# A nanobody against a fungal serine/threonine-protein phosphatase

The target was a serine/threonine-protein phosphatase from the Dikarya fungi, possibly just one domain of the full protein.

Target sequence: MPGLPSSVDLDECISRLYKKELLAESVIEAICAKTKELLMQESNVVHVQAPVTVVGDIHGQFYDLIEIFKIGGYCPDTNYLFLGDYVDRGMFSVETISLLVCLKLRYPTRVHLIRGNHESRGVTQSYGFYTECSRKYGNANVWHYFTDMFDFLTLSVVINNDIFCVHGGLSPSIHSIDQIKIIDRFREIPHEGPMADLVWSDPDPERDEFSLSPRGAGYTDSGRSHTKAPWPISSGATPTRNVTNSASLRAARDTLSVRRSSRSFSR

The site was largely helical, running from Arg121 to Asp151, with a loop at Gly138 to Ala140. The binder was a 117-residue nanobody, numbered here sequentially rather than by an antibody scheme.

Starting nanobody: QVQLVESGGGLVQSGDSLRLSCTASGRAVRDLHMGWYRQAPGKRRELVADINLEGKIYYADSVKGRFTISRDNTKDTVYLQMNSLKPEDTAVYYCNAHDFGAYKEYWGKGTQVTVSS

Predicted structure:
């Protein structure tokens, strides 16, 4: 990989991470810096073509991620779109995000990473990722490297010019993709506004019945308050959808989909 | 600028208890993610316990059930109650604070805890 120190071998890093072995702190710094450069060139709306497997919340469930790859295929044999929430709650957030970053760097046109609300400084200080980084490395440097990189993750993906993918949901102030493209995304997630809405809005609780957004359901009226959305929606909390003819979806809906995968490991 | 001052270290016998204190100045403890780390000679620093802004607590497996972290926001002080001390607990104990609003991390100078058999 151009621009990485010669001491960083991505294939070796990926091999170690599949064994759940931590990367050295200096390696994490290098891959995060390179990933920021790569993501800086990506649009706020990335266009992806099928086939692609869409994956919802992971929350540090490393063994669930490996099971997804076993069933859906390993990179580069399968293209993947991850809808955010890679970290927090689970015990292996560092291993999970490290693997996804290495795979993004190794296969930049086959792996796509959307920003979830957990890819932020505010949430990760409260839901486990900060403490996990500190525990595994003896300081918070790794947390700084990852959270700085999170600022550069794209906000959304459109599959085949047909399916709009975002972690949270629609914003009441956004009526076209062009309005998303002009958002200044290279920052911490703001407390309000269109960027916050795209990352934090929950699915309609009356349709999904299990919305647990910290901000509540106030912005999930996309299909209700608006007579017609300008594009179909797939979010990290949306039930599995047929995204493509060939996609093997593990779209997470809240903790239920992730919990099913976790139960197969925890047993 | 945040300043952290540890106190309460010392020499004790195996099975004894100690209470470490860390007093913060420059910021209210309620606004900080506070932690206790330790470093034994020849070993890397390890996280012992921390407490976040919402009061959620983590303990390392080696101290779980024996150590208790707590916070007094009125005194801007974080405590580490260490019970059933073992020689393996011998280390310099460091107070740590992370100010997420200022995006800065602070360390105390440390306090020595020595547990003799």
């Amino acid at each position: 990989m151009p621009g990485l120190p010669s001491s960083v071998d991505l294939d070796e890093c990926i091999s170690r991470l599949y064994k759940k072995e931590l990367l050295a702190e200096s390696v994490i710094e290098a891959i995060c810096a390179k990933t920021k450069e790569l993501l800086m060139q990506e649009s706020n709306v990335v266009h992806v073509q099928a086939p692609v497997t869409v994956v919802g919340d992971i929350h540090g469930q490393f063994y669930d991620l490996i099971e997804i790859f076993k069933i859906g295929g390993y990179c580069p044999d399968t293209n993947y779109l991850f809808l955010g929430d890679y970290v927090d709650r689970g015990m292996f957030s560092v291993e999970t995000i490290s693997l996804l970053v290495c795979l993004k760097l190794r296969y930049p046109t086959r792996v796509h990473l959307i920003r979830g609300n957990h890819e932020s400084r505010g949430v990760t200080q409260s839901y486990g990722f900060y403490t996990e980084c500190s525990r595994k490395y003896g300081n918070a440097n790794v947390w700084h490297y990852f959270t700085d990189m999170f600022d550069f993750l794209t906000l959304s993906v459109v599959i085949n010019n047909d399916i709009f993918c975002v972690h949270g949901g629609l914003s009441p102030s956004i009526h076209s993709i062009d309005q998303i493209k002009i958002i200044d995304r290279f920052r911490e997630i703001p407390h309000e506004g269109p960027m916050a809405d795209l990352v934090w809005s929950d699915p309609d609780p009356e349709r999904d019945e299990f919305s647990l957004s910290p901000r509540g359901a106030g912005y999930t009226d996309s299909g209700r308050s608006h007579t017609k959305a300008p594009w179909p929606i797939s979010s990290g909390a949306t039930p599995t959808r047929n995204v493509t003819n060939s996609a093997s979806l593990r779209a997470a809906r809240d903790t239920l989909s992730v919990r099913r995968s976790s139960r197969s490991f925890s047993r | 600028q945040v300043q952290l001052v540890e106190s309460g270290g010392g020499l004790v016998q195996s099975g004894d208890s100690l209470r470490l204190s860390c007093t913060a100045s420059g910021r209210a403890v309620r606004d900080l993610h506070m932690g206790w780390y330790r470093q034994a000679p020849g070993k890397r620093r390890e996280l012992v316990a921390d407490i976040n802004l919402e009061g959620k607590i983590y303990y390392a497996d080696s101290v779980k059930g024996r150590f208790t972290i707590s916070r007094d926001n009125t005194k801007d002080t974080v405590y580490l109650q260490m019970n059933s001390l073992k020689p393996e607990d011998t280390a310099v104990y460091y107070c740590n604070a992370h100010d997420f609003g200022a995006y800065k991390e602070y360390w105390g100078k440390g306090t020595q805890v020595t547990v003799s058999s």

Every structure and outcome you'll meet was computed, so each verdict on binding is a prediction rather than a measurement. Each mutant was built on the best design so far, which I'll call the reference, and compared with it.

## CDR3 and CDR1 around target Tyr130

We began with F100I in CDR3, where Phe100 rested against target Gln125, Tyr130 and Trp143. The prediction flagged an affinity gain, and this mutant became the reference. Ile100 kept those neighbors and added target Arg121. In CDR2, Leu53 now met target Gln125 and Glu54 hydrogen-bonded to Gln125 and Ser126, while framework Arg44 let go of target Tyr137. Perhaps the smaller, branched side chain let the loops settle closer.

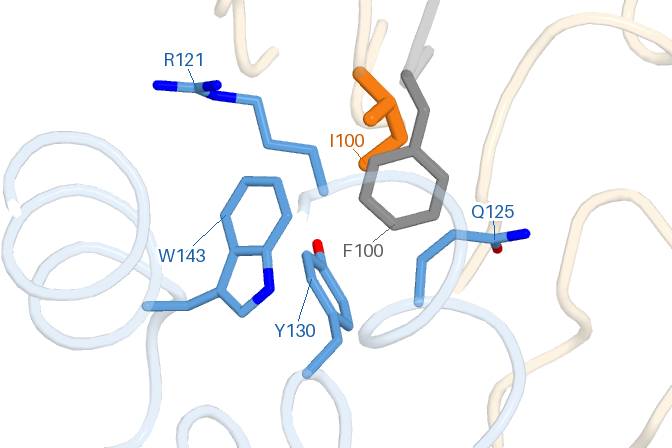
F100I beside target Arg121, Gln125, Tyr130 and Trp143, with the old side chain gray, the new one orange and target residues blue. Only one of the repeated predictions is pictured each time, with dashes for its possible hydrogen bonds; a bond that most other predictions lack is treated as absent in the text.

Next came H33M+Y103R. His33, in CDR1, hydrogen-bonded to target Gln125 and leaned on Tyr130, while Tyr103, in CDR3, lay against target Arg121. Its predicted binding was judged far worse than the reference's. No reliable pose emerged. Methionine would give up the histidine's hydrogen bond, but this mutant alone couldn't separate the edits.

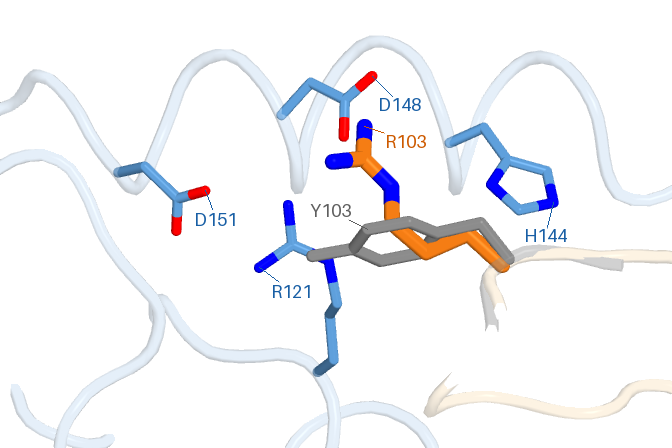
Y103R overlaid on the reference pose, with target Arg121, His144, Asp148 and Asp151.

H98V replaced a CDR3 histidine that hydrogen-bonded to target Tyr130 and His144 and packed against both, as well as Trp143. Taken on its own, the edit appeared to strongly disfavor binding in the model, which could no longer place the nanobody with confidence. Valine may have been too short to fill the space among those rings.

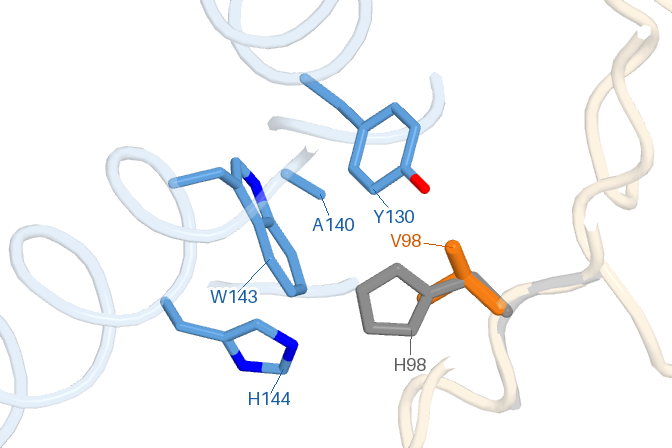
H98V overlaid on the reference pose, with target Tyr130, Ala140, Trp143 and His144.

## CDR2 and the neighboring loops around target Gln125

In E54N+Y103W, the outgoing Glu54 hydrogen-bonded to target Gln125 and Ser126, and Tyr103 touched target Arg121. This mutant was expected to show much weaker binding than the reference. Its placement was uncertain, so I can only suggest that asparagine fell short of its partners or tryptophan crowded its surroundings.

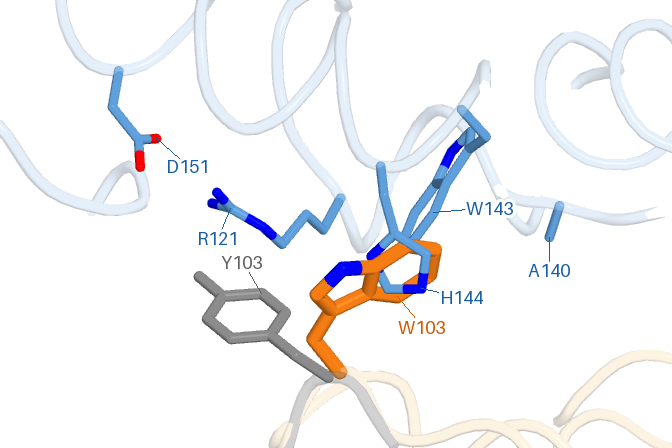
Y103W overlaid on the reference pose, with target Arg121, Ala140, Trp143, His144 and Asp151.

D50E+E54L+Y58V reworked CDR2. Asp50 hydrogen-bonded to target Thr131, Glu54 did so to target Gln125 and Ser126, and Tyr58 covered target Thr131 and Arg135. The mutant probably bound far worse, by the calculation, and had no dependable pose. Leucine's side chain cannot hydrogen-bond, though any of these edits could have contributed.

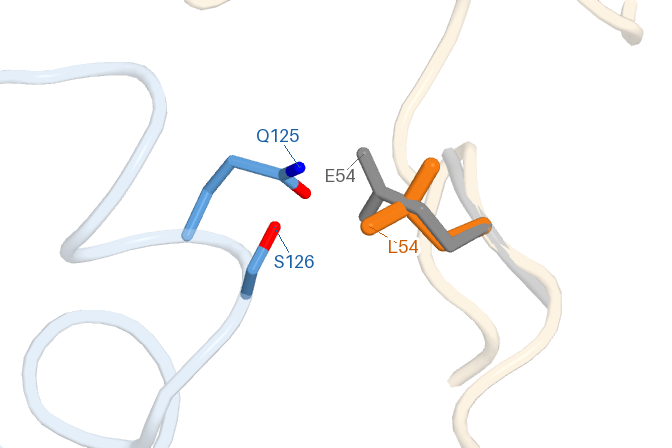
E54L overlaid on the reference pose, with target Gln125 and Ser126.

H33Q returned to the histidine that bonded to target Gln125 and sat against Tyr130. With this edit, binding was expected to decrease sharply, and the model settled on no convincing arrangement. Glutamine can hydrogen-bond too, so polarity alone apparently wasn't enough here.

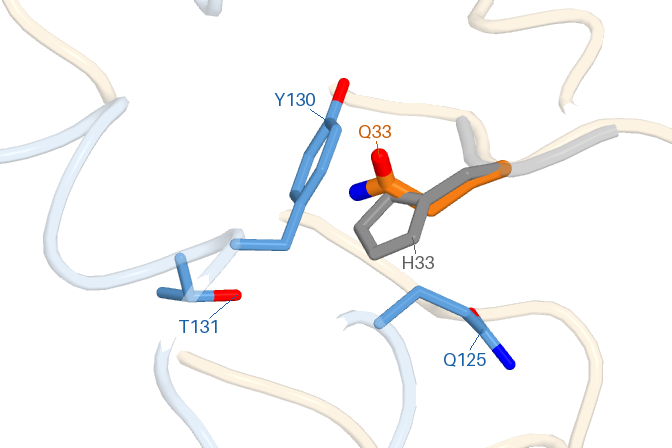
H33Q overlaid on the reference pose, with target Gln125, Tyr130 and Thr131.

Then came E54W+Y103D+E105V. Glu54 held target Gln125 and Ser126, Tyr103 met target Arg121, and CDR3's Glu105 only grazed target Ala140 and Asn141. The prediction flagged a large affinity loss, without a trustworthy pose. Trading Glu54's carboxylate for a bulky ring was one possible cause, but no edit was isolated.

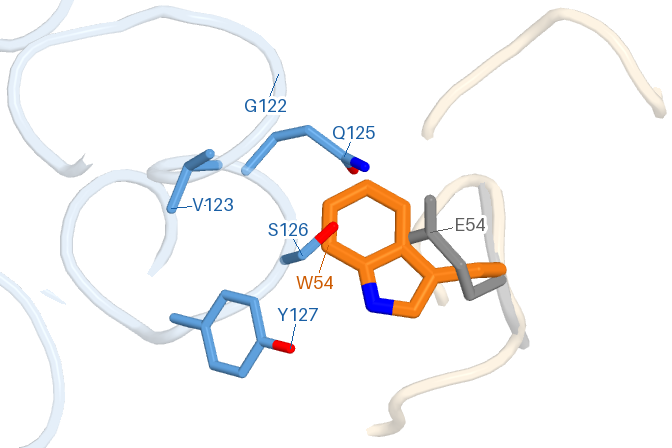
E54W overlaid on the reference pose, with target Gly122, Val123, Gln125, Ser126 and Tyr127.

H33R+Y103R again replaced His33, next to target Gln125 and Tyr130, and Tyr103, next to target Arg121. Its predicted binding was judged better, and it became the reference. Arg33 lay against target Tyr130 and hydrogen-bonded to Thr131 and the Gln125 backbone. Arg103 touched target His144 and formed a salt bridge with Asp148, despite the like charge of Arg121 nearby. Binder Arg45 and Lys56 gained bonds to the target backbone, while Asp50 lost its bond to target Thr131, and Leu53 and Glu54 released target Gln125.

Notice that this mutant differed from H33M+Y103R only at position 33. Arginine's reach and hydrogen-bond donors likely explained that gap, though Y103R's own contribution remained unknown.

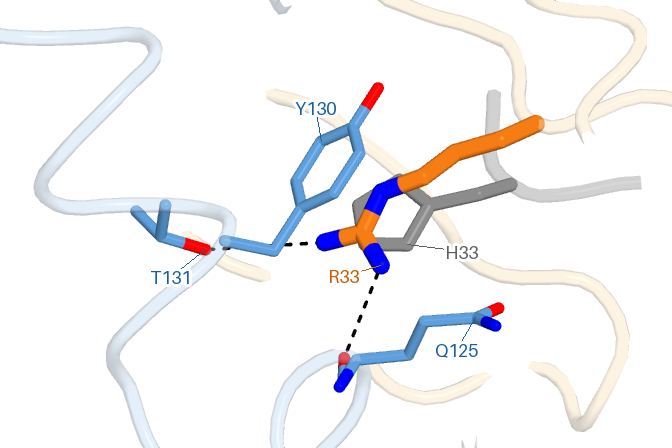
H33R with target Gln125, Tyr130 and Thr131.

## CDR2 and the surface around target Thr131

D50S+N52G+Y58S shrank three CDR2 side chains. Asp50 by now only brushed target Tyr130 and Thr131, Asn52 hydrogen-bonded to target Ser126 and the Gln125 backbone, and Tyr58 rested on target Thr131. Taken together, the edits appeared binding-neutral in the model, so the reference stayed. The serines scarcely reached the target, Gly52 made no lasting contact, and Arg33 lost its bond to target Thr131. New packing by framework Tyr37 on target Ser134, and by Leu47 on target Thr131, may have compensated.

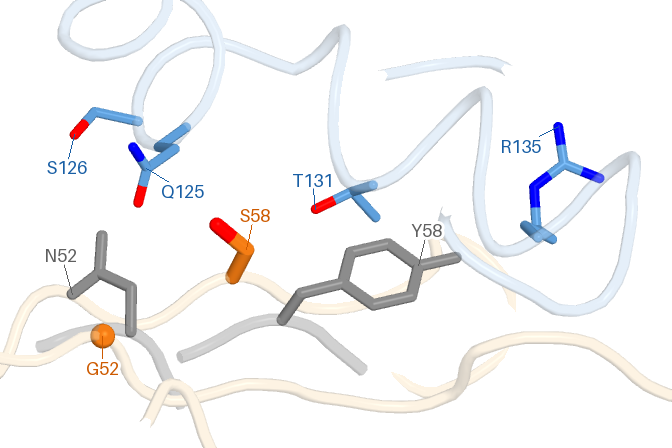
Y58S and N52G with target Gln125, Ser126, Thr131 and Arg135.

D50E+Y58F+R103T altered the lightly engaged Asp50, the Tyr58 over target Thr131, and the Arg103 that paired with target Asp148 beside His144 and Arg121. This mutant was expected to show much weaker binding than the reference. No credible pose was found. Threonine couldn't form the salt bridge, and glutamate might have crowded position 50, but neither was tested alone.

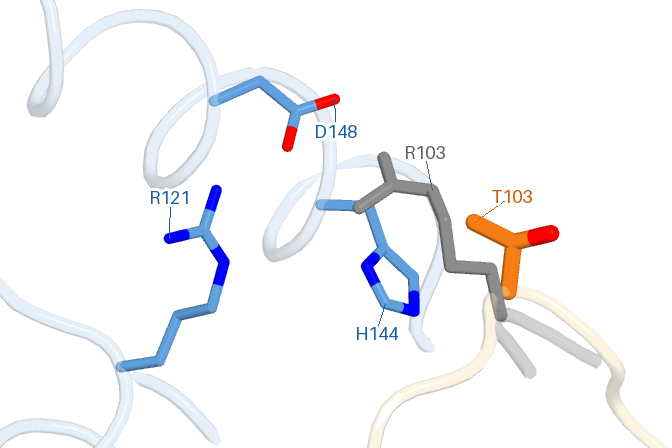
R103T overlaid on the reference pose, with target Arg121, His144 and Asp148.

Y58W changed just the tyrosine lying on target Thr131. The mutant probably bound better, according to the model, and took over as the reference. Trp58 spanned target Thr131 and Arg135, and Asp50 regained its hydrogen bond to target Thr131, although binder Arg44, Leu47 and Trp107 lost contacts. The broader ring plausibly offered the arginine a better surface to lie against.

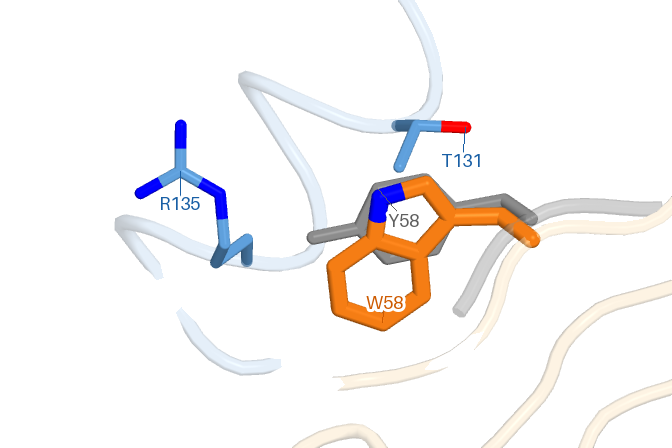
Y58W with target Thr131 and Arg135.

D50I replaced the aspartate now hydrogen-bonded to target Thr131. With this edit, binding was expected to fall steeply. Ile50 packed against target Tyr130, but the nanobody shifted: Arg33 lost its bond to target Thr131, and Asn52 lost its hold on target Gln125 and Ser126. Since serine had been tolerated in combination, the trouble was likely nonpolar bulk in a polar spot.

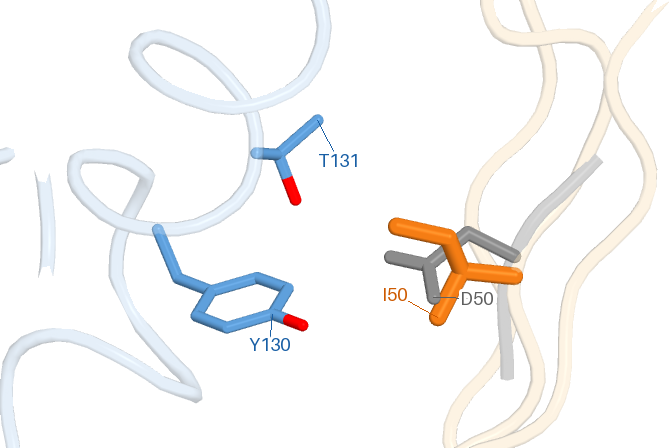
D50I with target Tyr130 and Thr131.

## Across the three CDRs

R33L+N52Y+R103T touched every CDR. Arg33 engaged target Gln125, Tyr130 and Thr131, Asn52 bonded to target Gln125 and Ser126, and Arg103 paired with target Asp148. The prediction flagged a large affinity loss and left the pose unresolved. Removing both arginines' polar contacts could explain it, as could crowding by tyrosine.

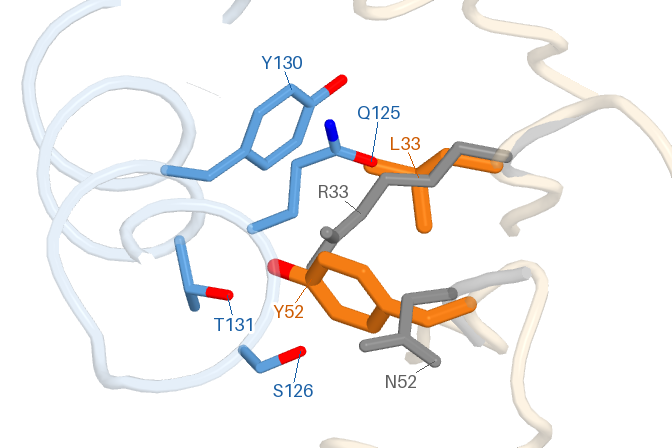
N52Y and R33L overlaid on the reference pose, with target Gln125, Ser126, Tyr130 and Thr131.

In K56N+H98L+R103K, the outgoing Lys56 of CDR2 touched target Ser126 and bonded to its backbone. His98 sat among target Tyr130, Trp143 and His144, and Arg103 bridged to target Asp148. Predicted binding was judged better, and the edits were kept. Asn56 had no stable contact, Leu98 packed against target Tyr130 and Trp143, and Lys103 lay against the like-charged target Arg121 without the salt bridge. Arg33 engaged target Gln125 more fully and Tyr37 bonded to target Ser134, while Arg45 and Asn52 lost hydrogen bonds.

Leucine may have filled space that valine couldn't, though the background had changed too. These contacts didn't clearly explain the gain, and no single edit could be credited.

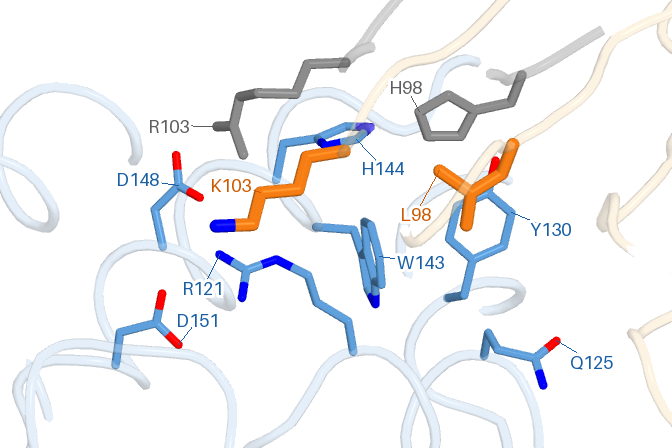
H98L and R103K with target Arg121, Gln125, Tyr130, Trp143, His144, Asp148 and Asp151.

## The whole interface

That last mutant was the best overall, carrying H33R+K56N+Y58W+H98L+F100I+Y103K. It had a confidently modelled interface and was predicted to bind far better than the starting design.

Final nanobody: QVQLVESGGGLVQSGDSLRLSCTASGRAVRDLRMGWYRQAPGKRRELVADINLEGNIWYADSVKGRFTISRDNTKDTVYLQMNSLKPEDTAVYYCNALDIGAKKEYWGKGTQVTVSS

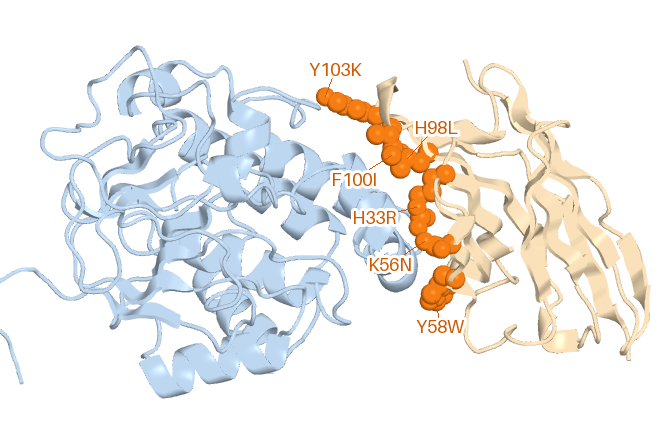
The final complex, with the target pale blue, the binder pale orange and side chains that differ from the start as orange spheres.

So what did this target want? The predictions favored arginine at binder position 33, linking target Gln125, Tyr130 and Thr131. They favored tryptophan at 58, over target Thr131 and Arg135, and isoleucine at 100, near target Arg121. Histidine or leucine suited 98, against target Tyr130 and Trp143, and a small polar residue suited 50, beside target Thr131.

In the final model, Glu54 hydrogen-bonded to target Gln125 and Ser126, and Glu105 to target Tyr130 and His144. Both looked worth keeping, and arginine or lysine fitted at 103, although these positions were only ever edited in combination.

The clearest things the predictions argued against were glutamine or methionine at 33, valine at 98 and isoleucine at 50.